# Side chains at the interface of a dehydratase minibinder

The target is 3-dehydroquinate dehydratase from Rhodopseudomonas palustris.

Target sequence: MAQTIYVLNGPNLNLLGTREPEIYGRATLADVEKLCAETAAGFGLVAVCRQSNHEGQLIDWIHQARSEKVAGLVINAGGYTHTSIALHDALVGVQIPTVEVHVSNVFAREDFRHHSFIAKAAFASLCGFGIDGYRLAITGLAAKLGASATA

Starting binder: GRLSPRERQRRIRALYRLMEAGFEAENGLEEREAPPNERMMGRAAARGEASEAERREFERLNAEDRARKAGIKGEAREVYKEMSAIWKRIKALQ

In silico complex, binder last:
């Protein structure tokens, strides 16, 4: 039975591809979800992708991941990255291996973006690779889980 | 200065709530920036099929869209200045 991972996207990631393409590129959330599904399948994993603009919904999905025995999390919390103690506490509480991802290089942007509450609960964090960051995050998560690429 | 640890933490939490409001404002500006319907504004012109009048109308609409987006980007820069100021206050209390 294939292990499931959750890929969680926070506020305004539903607008990916239509806003600030010089920063975020032109790929859409649908493109991200396809990339995640294909990448996970290459490791014998199933990716469940969810997006919400609401902090509480993201927290509920993190709790659901524990009750469904999800093997790993990839999270791009949007602006909540920089403000949400509640998301941090949810991630710590469920104890699921977690990778933080950002499309842009947040360290090359405004100073208030240089701090992450999500990174503190994750075993790894990466940014600045565009949507390929999701592929890289899933690859790193698969290694953490001991999942091998299928031929 | 002379703030108790409890008062300092209370002020830091209040500043993070203001920072969250800043990101909410940014989200709203990004929603306003999204183009309404790109198919109508450019597809016929890109194919070279538009009449002279249609081309002028497409150009007028595109110019209005660019001006609208430029105004939104100006608003965003002001929001970012406020968020940077809030962030400096947070760092000063930590």
């Amino acid at each position: 039975m294939a292990q499931t991972i959750y890929v969680l996207n926070g506020p305004n990631l539903n607008l990916l591809g239509t806003r600030e393409p010089e920063i975020y590129g032109r790929a859409t959330l649908a493109d991200v979800e396809k990339l995640c599904a294909e990448t996970a399948a290459g490791f014998g994993l199933v990716a469940v992708c969810r997006q919400s603009n609401h902090e509480g919904q993201l927290i509920d999905w993190i709790h659901q991941a524990r009750s469904e025995k999800v093997a790993g999390l990839v999270i791009n919390a949007g602006g909540y990255t920089h403000t949400s103690i509640a998301l941090h506490d949810a991630l710590v509480g469920v104890q699921i291996p977690t990778v933080e991802v950002h499309v842009s290089n947040v360290f090359a942007r405004e100073d208030f973006r240089h701090h992450s509450f999500i990174a503190k609960a994750a075993f790894a964090s990466l940014c600045g690779f565009g949507i390929d960051g999701y592929r890289l995050a899933i690859t790193g998560l698969a290694a953490k889980l001991g999942a091998s690429a299928t031929a | 200065g002379r703030l108790s640890p409890r008062e300092r933490q209370r002020r830091i939490r209040a500043l993070y709530r203001l920072m969250e409001a800043g990101f909410e404002a940014e989200n709203g500006l990004e929603e306003r920036e999204a183009p309404p319907n790109e198919r109508m504004m450019g597809r016929a012109a890109a194919r070279g099929e538009a009449s002279e009048a249609e081309r002028r109308e497409f150009e007028r609409l595109n110019a209005e869209d660019r001006a609208r987006k430029a105004g939104i980007k100006g608003e965003a820069r002001e929001v970012y200045k406020e968020m940077s100021a809030i962030w400096k206050r947070i760092k000063a209390l930590q």

Every structure and outcome here is a computer prediction, with nothing measured in a lab.

## The surface around target Phe112 and Thr83

What happens to the starting binder, our first incumbent, with serine in place of Asn27, valine in place of Met83 and asparagine in place of Trp87?

Result: The variant ranks far worse and is dropped. In the incumbent, Asn27 makes a backbone hydrogen bond with target Asn12, and Met83 rests on target Phe112. Binder Trp87 covers target Asp111, Phe112 and His115 and hydrogen-bonds to the Asp111 backbone. Smaller side chains probably leave that patch uncovered, but the variant cannot be placed reliably, and no single change can be blamed.

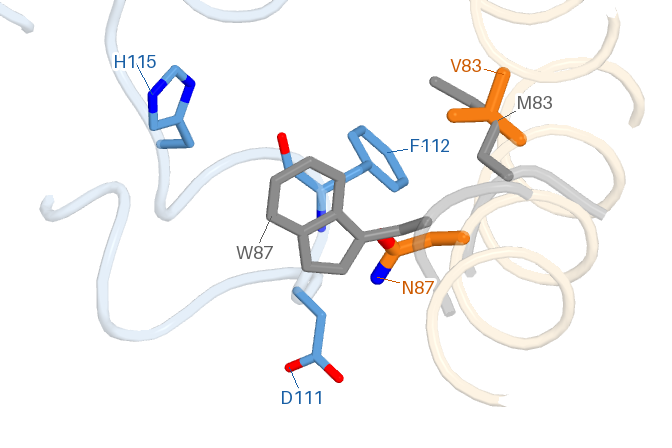
Asparagine in place of Trp87 and valine in place of Met83 by target Asp111, Phe112 and His115, with old side chains gray, new ones orange and target residues blue. Throughout, dashed lines are the polar contacts of just the one model drawn; the text goes by what most predictions agree on, which may be fewer bonds.

How does the binder fare with glutamine in place of Glu20, aspartate in place of Asn27 and aspartate in place of Tyr80?

Result: Predicted binding is essentially unchanged, so the incumbent stays. Gln20 removes a negative charge beside target Glu55 and hydrogen-bonds to target Thr83, while Asp27 keeps the asparagine's contacts. Asp80 gives up target Phe112 and brings its charge near target Glu110, but forms a salt bridge with target Arg113. Binder Trp87 loses its hydrogen bond. Gains and losses may cancel.

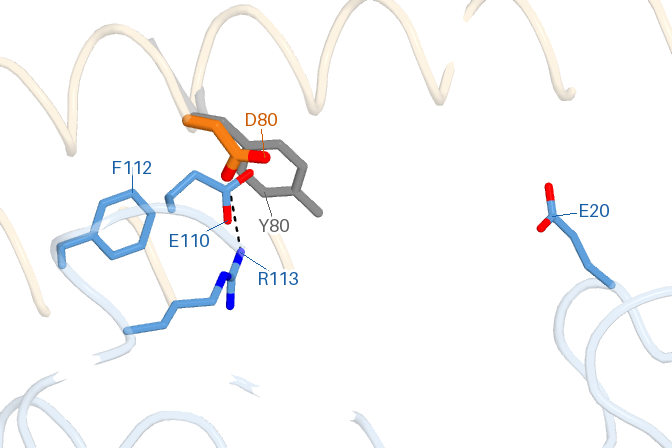
Aspartate in place of binder Tyr80, with target Glu110, Phe112 and Arg113.

What about alanine in place of Phe23, arginine in place of Lys73 and lysine in place of Trp87?

Result: The modelled interface deteriorates sharply, and the incumbent remains. Binder Phe23 normally nestles among target Gly79, His82, Thr83 and Phe112, whereas binder Lys73 only grazes target Glu22. The variant has no dependable position on the target. Losing two buried aromatic side chains together is the likeliest cause.

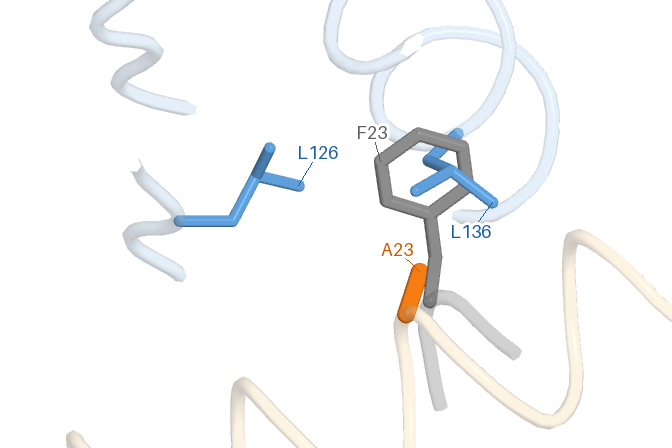
Alanine in place of Phe23, with the old binder overlaid on the new pose and target Leu126 and Leu136 drawn.

What follows from lysine in place of binder Glu20, glutamine in place of Glu26 and leucine in place of Tyr80?

Result: Computed binding goes down, and nothing is kept. Lys20 gains a salt bridge with target Glu55, but neutral Gln26 forfeits the one with target Arg113. Leu80 still meets target Phe112 but no longer Glu110, and binder Trp87 loses its hydrogen bond. These losses seem to outweigh the new charge pair.

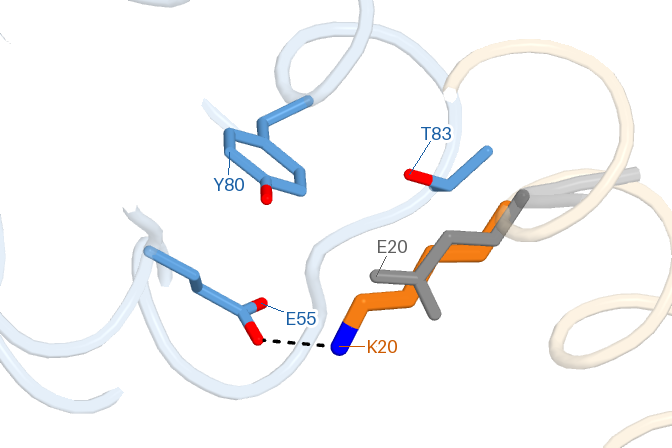
Lysine in place of binder Glu20, with target Glu55, Tyr80 and Thr83.

Where does a variant rank with serine in place of Tyr16 and glycine in place of Met19?

Result: It ranks far worse and is set aside. In the incumbent, Tyr16 leans on target Phe117 and Met19 on target Thr83 and Phe112. The variant's placement is too uncertain to read. Both changes remove hydrophobic surface, and glycine may also loosen the first helix.

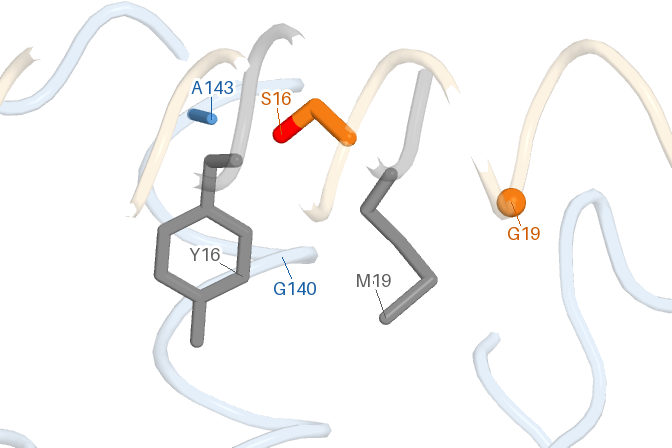
Serine in place of Tyr16 and glycine in place of Met19, with the old binder overlaid on the new pose and target Gly140 and Ala143 drawn.

## Target Glu55 and the stretch around target Glu20

What do arginine in place of binder Glu20 and methionine in place of Ala76 do?

Result: The modelled interface improves, and this variant becomes the incumbent. Arg20 turns a like-charge encounter with target Glu55 into a salt bridge and lies against target Tyr80 as well as Thr83. On the second helix, Met76 reaches target Glu20, where alanine had no lasting contact. Either the charge match or the longer reach could be responsible, or both.

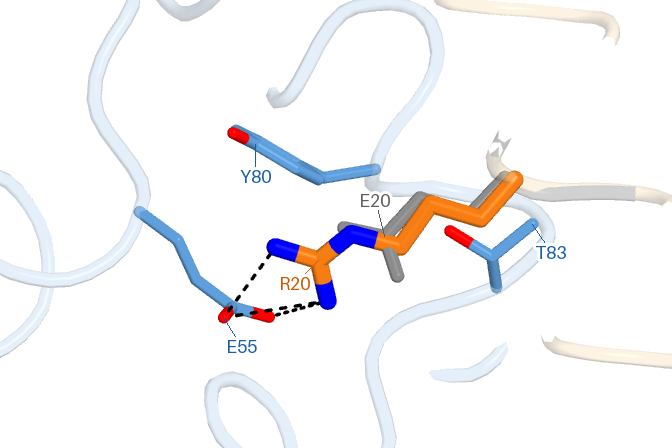
Arginine in place of binder Glu20, with target Glu55, Tyr80 and Thr83.

From there, what comes of tyrosine in place of Ala34 and lysine in place of Met76?

Result: The predicted effect is about neutral, and neither change is kept. Ala34 only skims the target, while Tyr34 lies along target Thr18, Arg19 and Glu20 and hydrogen-bonds to the backbone of the last. Lys76 trades methionine's packing for a salt bridge with that glutamate. Binder Glu30 loses its packing against target Arg19. Added contacts need not raise the rank.

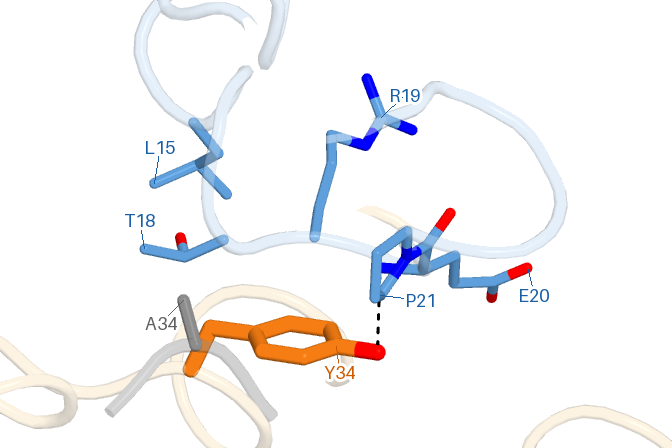
Tyrosine in place of Ala34, with target Thr18, Arg19 and Glu20.

## The helices and their contact edges

How does the binder respond to leucine in place of Met19, lysine in place of Gly28 and valine in place of Glu82?

Result: Computed binding goes up slightly, and all three changes pass into the incumbent. Leu19 touches target Thr83 and Phe112 just as methionine did, and binder positions 28 and 82 have no regular partner on the target before or after. The contacts do not explain the gain, though replacing glycine may steady the helix.

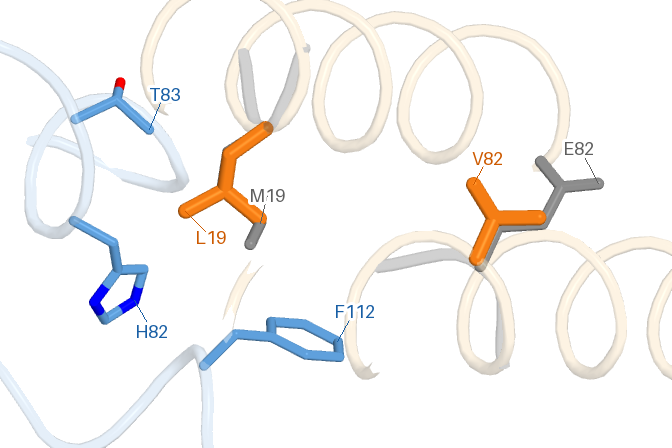
Leucine in place of Met19 and valine in place of Glu82, with target His82, Thr83 and Phe112.

And with serine in place of Gly1, glutamate in place of Leu18, valine in place of Pro36 and leucine in place of Val79?

Result: Predicted binding is improved, making this the incumbent. None of these positions engages the target consistently, with either side chain. Elsewhere, binder Asn37 gains a hydrogen bond to the backbone of target Thr18, and binder Glu30 settles against target Glu20. Removing a helical proline might reposition neighbouring Asn37, but that change is not tested alone.

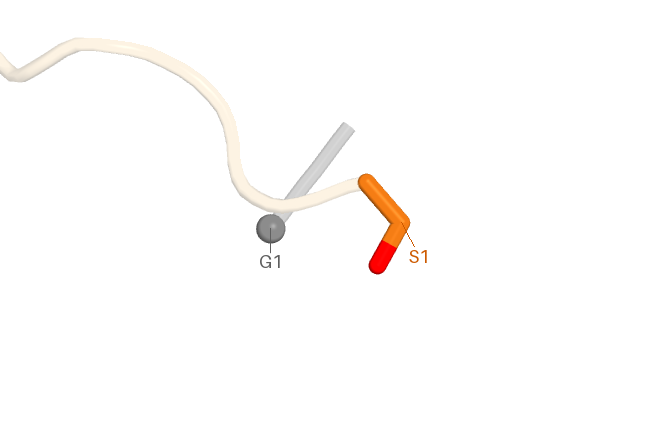
Serine in place of Gly1, with no target residue near enough to draw.

## The rims at target Thr18 and Asp111

What is the effect of histidine in place of Asn37 and lysine in place of binder Tyr80?

Result: The predicted effect is negative, so the incumbent stands. His37 still touches target Thr18 but loses the backbone hydrogen bond and the contact with target Pro21. Binder Tyr80 had rested on target Phe112 and hydrogen-bonded to target Arg113, and lysine does neither. It pairs with target Glu20 and Glu110, but nearby target Arg109 and Arg113 may repel it.

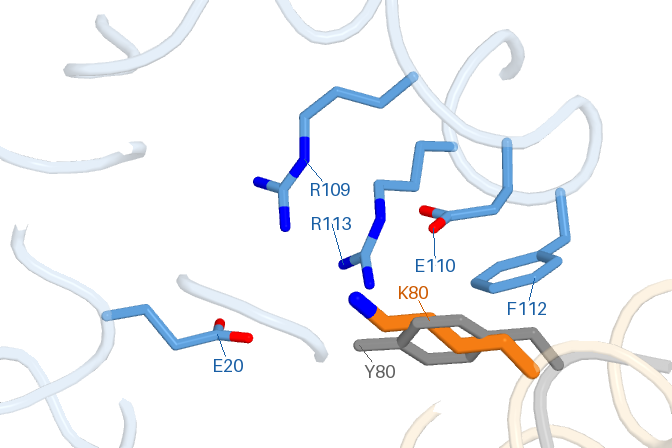
Lysine in place of binder Tyr80, with target Glu20, Arg109, Glu110, Phe112 and Arg113.

What if the binder carries isoleucine in place of Glu33, threonine in place of Asn37 and asparagine in place of Ser84?

Result: The variant ranks slightly worse and is not kept. Ile33 removes a negative charge near target Glu20 and Glu22 but makes little contact, and Thr37 preserves the asparagine's interactions. Asn84 loses serine's hydrogen bond to target Asp111, while binder Glu38 and Met41 part from target Thr18 and Arg26, respectively. Together these small losses may explain the dip.

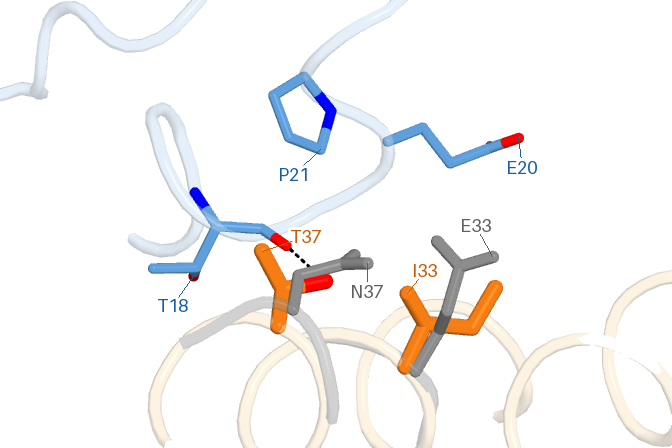
Threonine in place of Asn37 and isoleucine in place of Glu33, with target Thr18, Glu20 and Pro21.

How do serine in place of Asn27, glutamine in place of Asn37 and leucine in place of Trp87 compare with the incumbent?

Result: Predicted binding is reduced, and the incumbent holds. Ser27 retains only the backbone hydrogen bond with target Asn12, and the longer Gln37 misses the one to target Thr18. Leu87 stays on target Asp111 and Phe112 but loses target His115 and the tryptophan's hydrogen bond. Each site gives up something, so the cost may be shared.

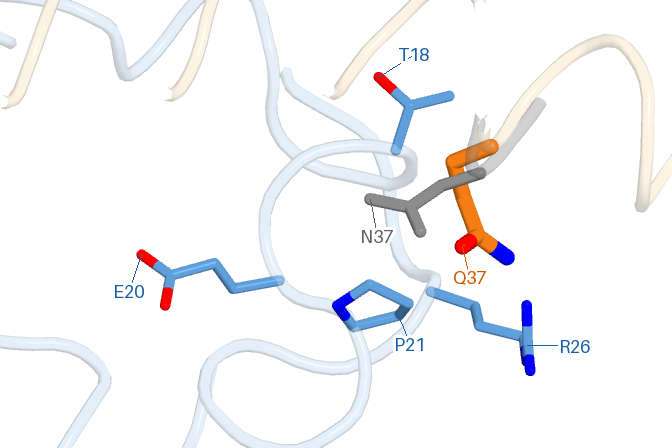
Glutamine in place of Asn37, with target Thr18, Glu20, Pro21 and Arg26.

What should we expect from alanine in place of Arg20, lysine in place of Met76 and tyrosine in place of Trp87?

Result: Computed binding stays about level, and the incumbent is retained. Ala20 loses target Glu55 and Tyr80 but still touches Thr83. Binder Lys76 and Lys88 gain salt bridges with target Glu20 and Asp111, respectively. Tyr87 covers the same residues as tryptophan without the hydrogen bond, suggesting that aromatic coverage matters more. The Arg20 salt bridge appears either dispensable or compensated.

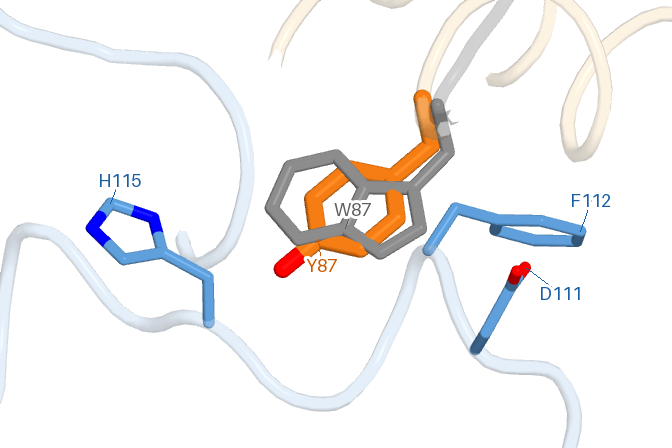
Tyrosine in place of Trp87, with target Asp111, Phe112 and His115.

What happens with arginine in place of Ala34 and arginine in place of Lys73?

Result: The modelled interface deteriorates, and both changes are dropped. Arg34 contacts target Leu15 instead of Thr18. Binder Lys73 had paired with both target Glu20 and Glu22, whereas Arg73 holds only Glu20. The bulkier side chains may fit this rim less well, despite a suitable charge.

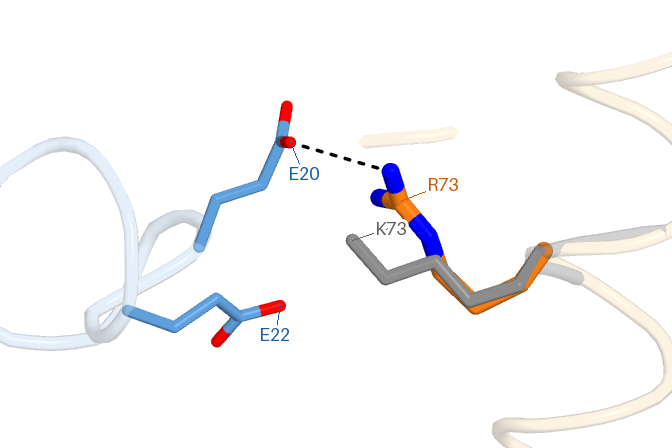
Arginine in place of Lys73, with target Glu20 and Glu22.

## The whole interface

The best design overall is the last incumbent, which ranks far better than the start. It carries Ser1, Glu18, Leu19, Arg20, Lys28, Val36, Met76, Leu79 and Val82.

Final binder: SRLSPRERQRRIRALYRELRAGFEAENKLEEREAPVNERMMGRAAARGEASEAERREFERLNAEDRARKAGIKGEMRELYKVMSAIWKRIKALQ

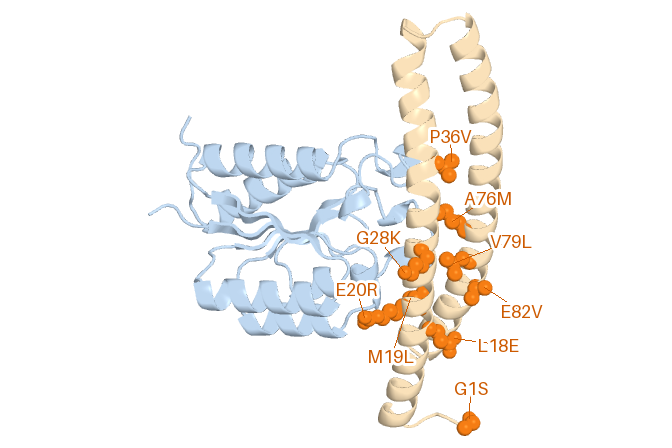
The final complex, with the target pale blue, the binder pale orange and side chains that differ from the start as orange spheres.

The predictions favor a hydrophobic centre, with binder Tyr16, Leu19, Phe23, Met83 and Trp87 covering the surface around target Thr83, Phe112, His115 and Phe117. Binder position 87 seems to need an aromatic ring, with tyrosine tolerated. At binder position 80, tyrosine reaches both target Phe112 and Arg113; the variant with aspartate holds level, while those with leucine or lysine rank worse.

Around that centre, they favor polar side chains of matching length and charge: binder Glu26 for target Arg113, Asn27 for target Asn12, Glu30 for target Arg19, Asn37 for the backbone of target Thr18, Ser84 for target Asp111, and Lys73 for target Glu20 and Glu22. Binder Arg20 and Met76 help as a pair, though both positions appear to accept alternatives.

They disfavor stripping away the large central side chains, placing lysine beside target Arg109 and Arg113, putting arginine at both binder positions 34 and 73, and possibly leaving glycine or proline within the first helix. Because every variant combines changes, each preference for a single position remains an inference.